# Reading a minibinder's interface with the sarcosine oxidase gamma subunit

The starting design is an 82-residue minibinder that lays its fourth strand, the following loop and its second helix against a mostly helical face of the sarcosine oxidase gamma subunit from Nitrincola.

Target sequence: MTQLNFERLADWQGWIMTGPDSTSALTGAGLPVPDGPLSALQADAAIVARTGRDEFMVFMPSGGSAPVGEWCFQRHDTIFRLSGADWLAVMAQLCQFDFRQMRPGDWQMLAVAGINCWLYAPADRPDTLLLGCDPGFSAYLAHTFEAVINDVGQTSVDRGDV

Starting binder: SPFRDPDFLKEEGLEIVRENMGEELEDVSFIPLPPLSPDLLPFALESGGRFYVFLADPESETVQPFVRFNNFTEDKVREYFQ

Computed backbone of the complex, before any changes:
Amino acid sequence: MTQLNFERLADWQGWIMTGPDSTSALTGAGLPVPDGPLSALQADAAIVARTGRDEFMVFMPSGGSAPVGEWCFQRHDTIFRLSGADWLAVMAQLCQFDFRQMRPGDWQMLAVAGINCWLYAPADRPDTLLLGCDPGFSAYLAHTFEAVINDVGQTSVDRGDV
Amino acid sequence: SPFRDPDFLKEEGLEIVRENMGEELEDVSFIPLPPLSPDLLPFALESGGRFYVFLADPESETVQPFVRFNNFTEDKVREYFQ
């Protein structure tokens, strides 16, 4: 319990950018352009993920320079941060992906507790995972994470390190 | 629909655990859980005090792993779905 922190991030903005001009829109906003499919780059606090051939998702705290373009549309994703030494144990109970394979800067799009999420491992913050989902699932995911964190906390105390 | 049949669902869940975790569960109990909707049917497989929870969707003909609990009682797992 004391080794985990789970919180919803307030005051973040998001966009989806599509089309042949999406790369120019990113560079025009001073944002990086990830090369590989399903890859991400981070500049300052902004995260840019390539989610398709001409498709990008952008997330940043409020106050950052927003991307501008004809095919740039705002997203209202709920964003959570999971951090702490036991974050791998929490995710192992919620998702079949082996998060030991996740490297700093990695971006994944996976089902977490049955809900489609994006996941990002910040390059500058070890033991931290960002998760985004449709706002309609915000309460459900929060409830589920809280239950699993409670369960993991009992594993650390009641069952030892098994 | 086989995706409403406990015996079929139990075998699907066991296969998922084997494929995803490399585990062969022993002394497995099938636990039906309250439906989330008419077409979203949670169930659990209990083995060794652990609960492997799945969602069955008969319309899409899928069974997905949902969440695992290692220290919950059966009653607490059911309460989670209420």

Along the binder's strand, Phe66, Val67 and Phe69 meet largely nonpolar target surface, while Arg68 pairs its backbone with that of target Gln93. The binder's loop, Asn70 to Phe72, gathers around target Asp151, and its Tyr80 rests farther along the same target helix.

All structures and binding effects here come from computation, not experiment. Each mutant is compared with the template, the best design up to that point.

## Asn71→Tyr

Binder Asn71 hydrogen-bonds with target Asp151 and Thr155 and lies against Gln154. With tyrosine here, predicted affinity decreases. The mutant has no reliable bound position, perhaps because a bulky ring cannot reproduce the small amide's polar contacts.

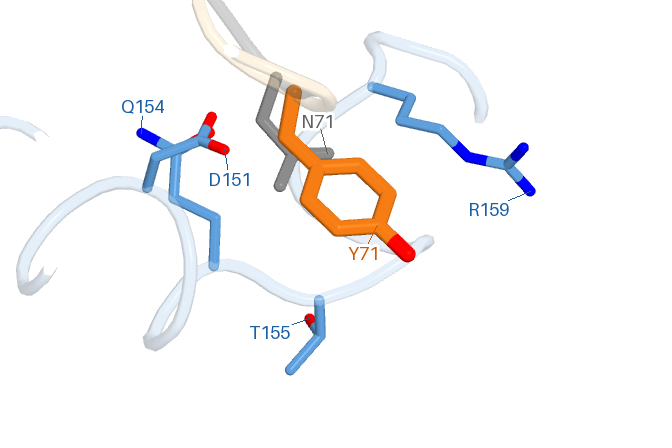
Asn71→Tyr, with the old side chain gray, the new one orange, and target Asp151, Gln154, Thr155 and Arg159 blue. Only one of the repeated predictions is pictured each time, with dashes for its possible hydrogen bonds; the description keeps to bonds found in a majority of the models.

## Phe69→Leu + Asn70→Arg

Binder Phe69 covers target Ala147, Val148 and Asp151, while its neighbor Asn70 bridges target Gln93 and Asp151 through hydrogen bonds. The pair of changes is predicted to be severely damaging. No convincing complex emerges, and either the lost ring or the lost amide could be responsible.

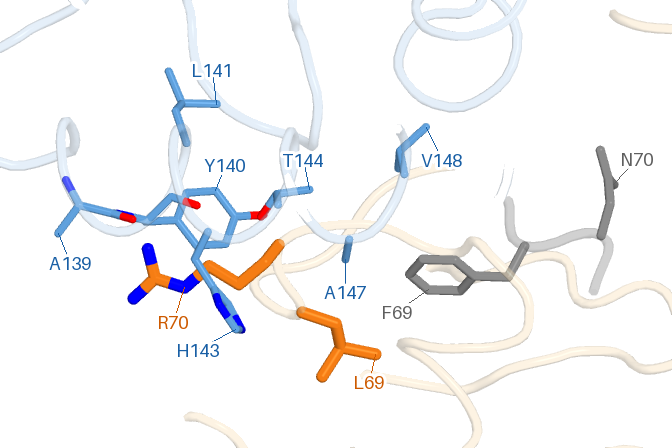
Phe69→Leu + Asn70→Arg, overlaid on the template's pose, with target residues including Tyr140, Thr144, Ala147 and Val148.

## Tyr80→Phe

Tyr80, on the binder's second helix, leans on target His143, Thr144 and Ala147 and hydrogen-bonds to Thr144. Predicted affinity increases, and this mutant becomes the template. Phe80 keeps the same neighbors, losing the bond to Thr144 but forming one from its backbone to His143, and binder Phe66 now reaches Thr144. The ring seems to matter more here than the hydroxyl.

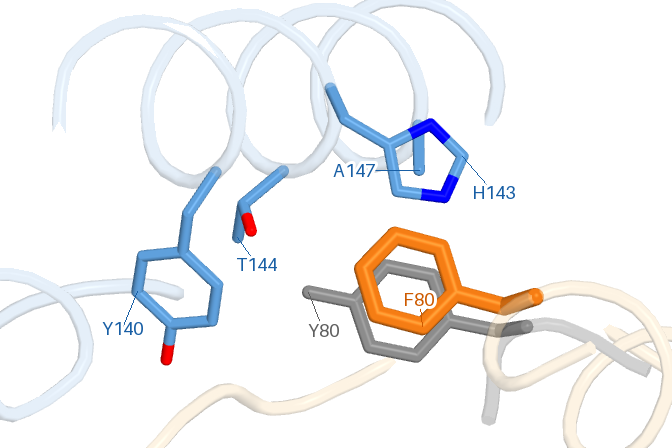
Tyr80→Phe beside target Tyr140, His143, Thr144 and Ala147.

## Phe72→Ile

In the binder's loop, Phe72 sits on target Ala147 and Asp151. Predicted affinity decreases sharply with isoleucine. The new side chain only grazes Asp151, and binder Asn20 loses contact with target Gln96. A short, branched residue probably cannot span the gap to the helix.

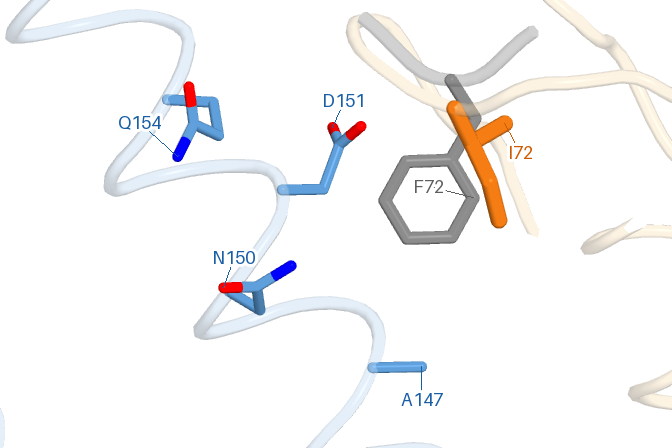
Phe72→Ile beside target Ala147, Asn150, Asp151 and Gln154.

## Asn70→Lys + Lys76→Thr

Binder Asn70 hydrogen-bonds to target Gln93 and Asp151, whereas Lys76, on the binder's second helix, only brushes target Asn150 and Gln154. Together the changes are predicted to be very damaging. The binder's placement becomes uncertain. Losing the Asn70 bridge is a plausible cause, though neither change is tested alone.

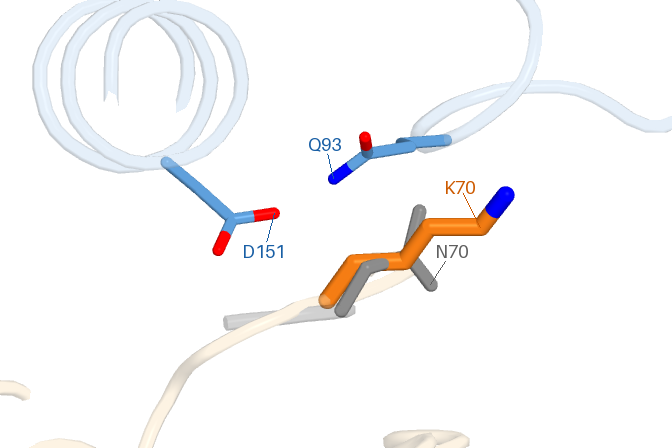
Asn70→Lys, overlaid on the template's pose, with target Gln93 and Asp151.

## Asn20→Phe + Phe72→Arg

Asn20, on the binder's first helix, touches target Gln96, and binder Phe72 rests on target Ala147 and Asp151. The result is a large decrease in predicted affinity, with no dependable model of the complex. Arginine may be a poor substitute for the ring, but the change at position 20 could also contribute.

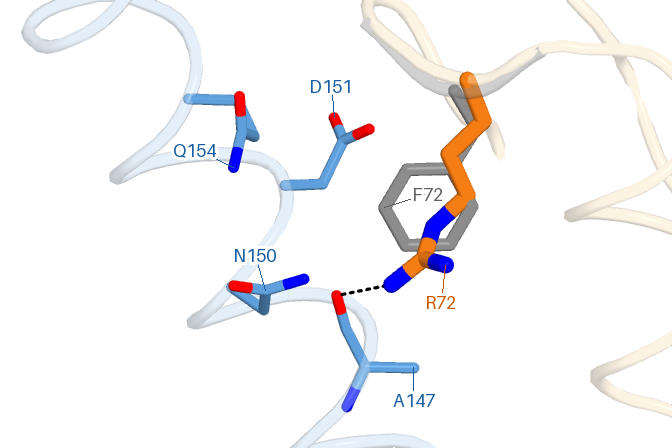
Phe72→Arg near target Ala147, Asn150, Asp151 and Gln154.

## Phe80→Asn

Binder Phe80 lies across target His143, Thr144 and Ala147. Asparagine is predicted to be highly damaging. The mutant finds no well-defined fit, presumably because a small polar group cannot replace the ring's broad nonpolar surface.

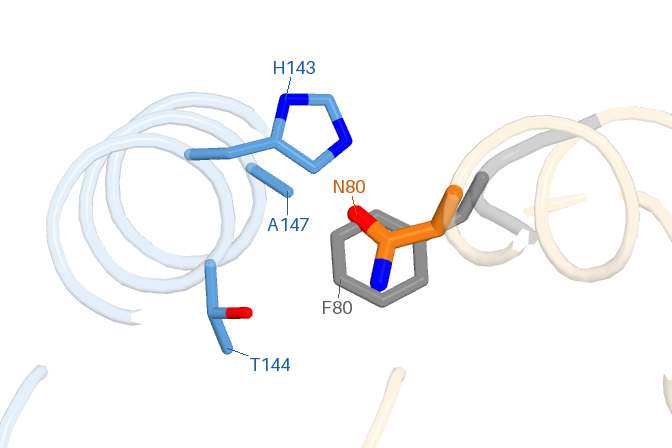
Phe80→Asn with target His143, Thr144 and Ala147.

## Val67→Trp + Phe80→Asn

Val67, on the binder's strand, contacts target Leu94 and Thr144, and binder Phe80 meets target His143, Thr144 and Ala147. Predicted affinity decreases steeply, and the bound arrangement is unresolved. Since Phe80→Asn is very damaging by itself, this says little about tryptophan at position 67.

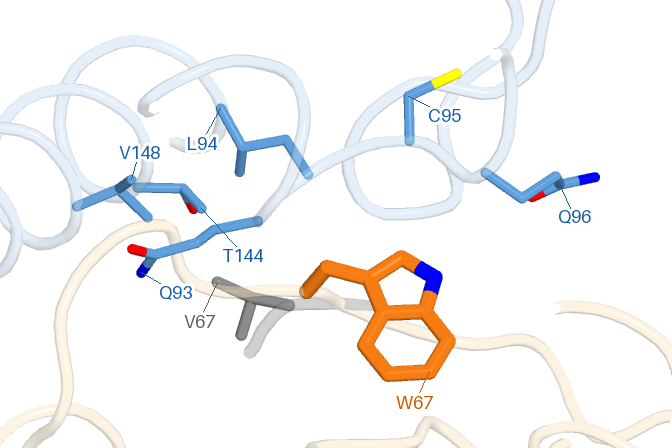
Val67→Trp, overlaid on the template's pose, with target residues including Gln93, Leu94, Thr144 and Val148.

## Phe69→Met

The binder's Phe69 ring sits against target Ala147, Val148 and Asp151. Methionine brings a large decrease in predicted affinity and leaves no trustworthy contacts to inspect. Hydrophobicity alone appears insufficient, and this patch probably needs a flat, rigid ring.

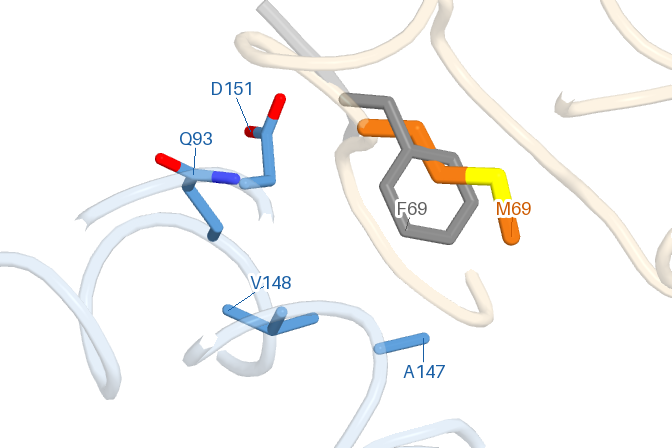
Phe69→Met, overlaid on the template's pose, with target Gln93, Ala147, Val148 and Asp151.

## Phe69→Leu + Asn70→Tyr

Binder Phe69 covers the patch around target Val148, and binder Asn70 links target Gln93 to Asp151. This combination is predicted to be strongly damaging, and the binder cannot be placed with confidence. That fits a need for the ring at 69, although the tyrosine's effect cannot be separated out.

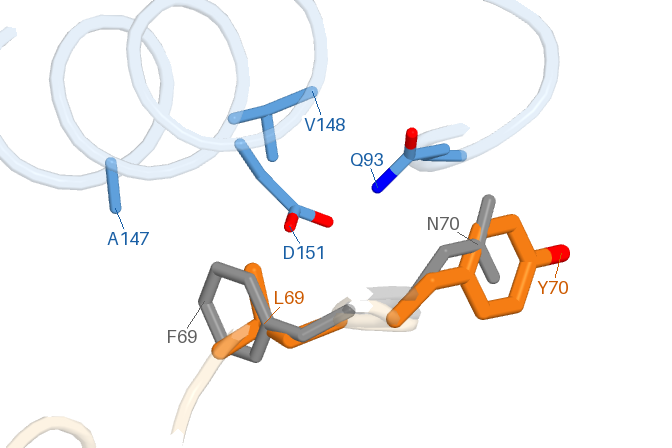
Phe69→Leu + Asn70→Tyr near target Gln93, Ala147, Val148 and Asp151.

## Phe80→Met

Binder Phe80 contacts target His143, Thr144 and Ala147, with a backbone hydrogen bond to His143. Predicted affinity decreases greatly with methionine, and no clear binding mode remains. Tyrosine and phenylalanine both support a complex where asparagine and methionine do not, suggesting a preference for aromatic shape.

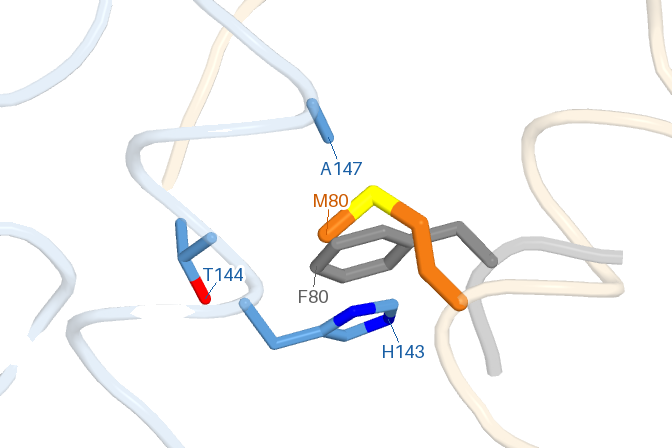
Phe80→Met with target His143, Thr144 and Ala147.

## Asn20→Asp + Phe66→Tyr

Binder Asn20 touches target Gln96, while Phe66 on the binder's strand nestles against target Ala113, Tyr140 and Thr144. The pair is predicted to be advantageous, and both changes join Phe80 in the template. Asp20 still touches Gln96, Tyr66 keeps the ring's contacts and adds a hydrogen bond to Thr144, and binder Asn71 gains contact with target Thr155. The new bond is a likely explanation, but the credit cannot be assigned to either change alone.

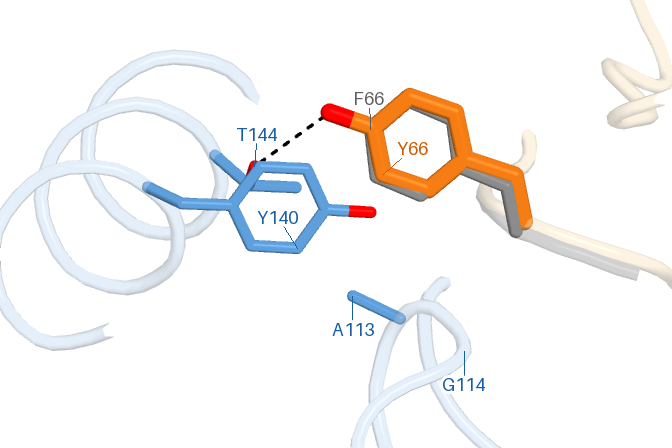
Phe66→Tyr among target Ala113, Gly114, Tyr140 and Thr144.

## Phe72→Trp

In this template, binder Phe72 lies on target Ala147, Asn150 and Asp151, its backbone hydrogen-bonded to Asp151. Predicted affinity increases substantially, and tryptophan is carried forward. Trp72 keeps those contacts and adds a hydrogen bond to Asn150. Binder Asn70 now presses against target Gln93, although binder Phe80 gives up its bond to target His143 and its contact with Thr144. The indole probably suits this partly polar site by combining a broad face with an NH donor.

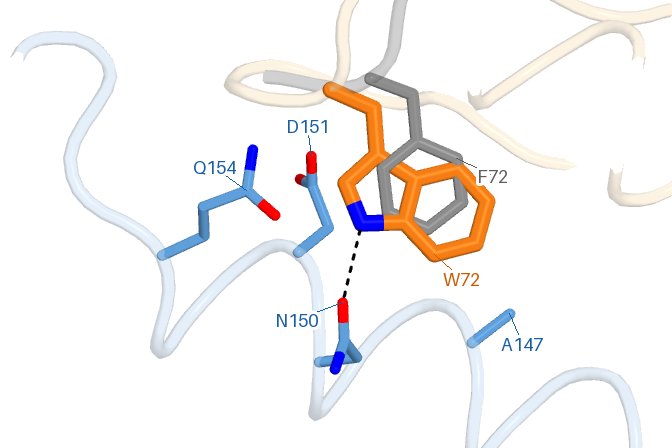
Phe72→Trp beside target Ala147, Asn150, Asp151 and Gln154.

## Tyr66→Leu + Lys76→Glu

Binder Tyr66 rests on target Ala113 and Tyr140 and hydrogen-bonds to Thr144, while binder Lys76 hardly reaches target Asn150. These changes are predicted to be damaging. Leu66 only skims target Leu94, Ala113, Gly114 and Tyr140, whereas Glu76 forms a salt bridge with target Arg159. The new charge pair apparently fails to make up for the lost ring and hydroxyl.

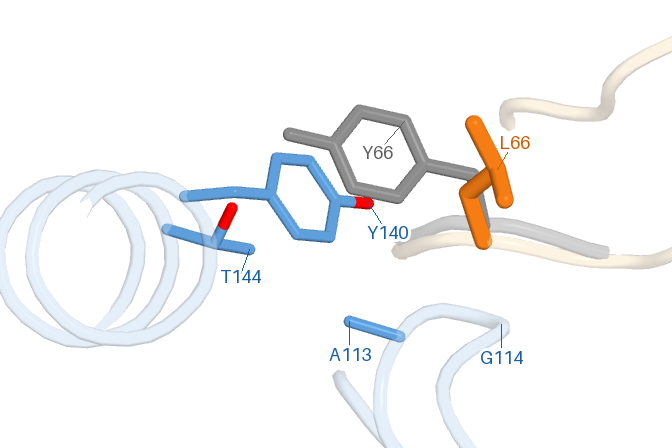
Tyr66→Leu among target Ala113, Gly114, Tyr140 and Thr144.

## Trp72→Thr

Binder Trp72 spans target Ala147, Asn150 and Asp151 and hydrogen-bonds to the latter two. With threonine, predicted affinity decreases sharply. Only a glancing contact with Asp151 survives at this position, though binder Phe80 recovers its earlier contacts. As with isoleucine, the side chain seems too short to cover the helix.

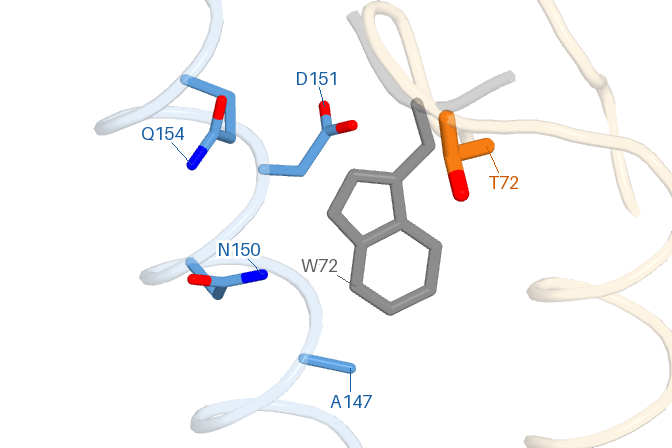
Trp72→Thr beside target Ala147, Asn150, Asp151 and Gln154.

## What this target wants from a binder

The best design of the series carries Asn20→Asp + Phe66→Tyr + Phe72→Trp + Tyr80→Phe. Its predicted affinity is far above that of the start, and its interface is modelled with confidence.

Final binder: SPFRDPDFLKEEGLEIVREDMGEELEDVSFIPLPPLSPDLLPFALESGGRFYVFLADPESETVQPYVRFNNWTEDKVREFFQ

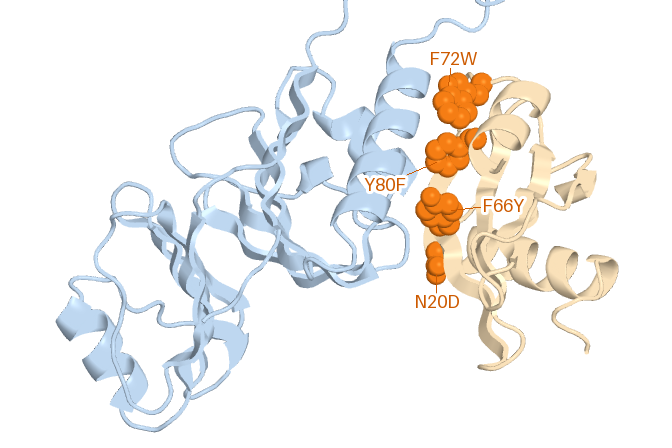
The whole final complex, with the target pale blue, the binder pale orange and the side chains that differ from the start as orange spheres.

The predictions favor aromatic side chains along the target helix from Tyr140 to Asp151. Single changes make the clearest case, supporting phenylalanine at binder positions 69 and 80 and tryptophan at 72, where it can hydrogen-bond to target Asn150. Tyrosine at binder position 66, bonded to target Thr144, is also favored, though it is only assessed together with Asp20.

Around these rings, the preferred binder keeps Val67 against target Leu94, the Arg68 backbone paired with target Gln93, and asparagines at 70 and 71 to hold the polar network around target Asp151. The predictions argue against trading the rings for short or flexible side chains, even hydrophobic ones, and against a bulky ring at 71. Large replacements at 70 also look unfavorable, although that evidence comes only from paired changes.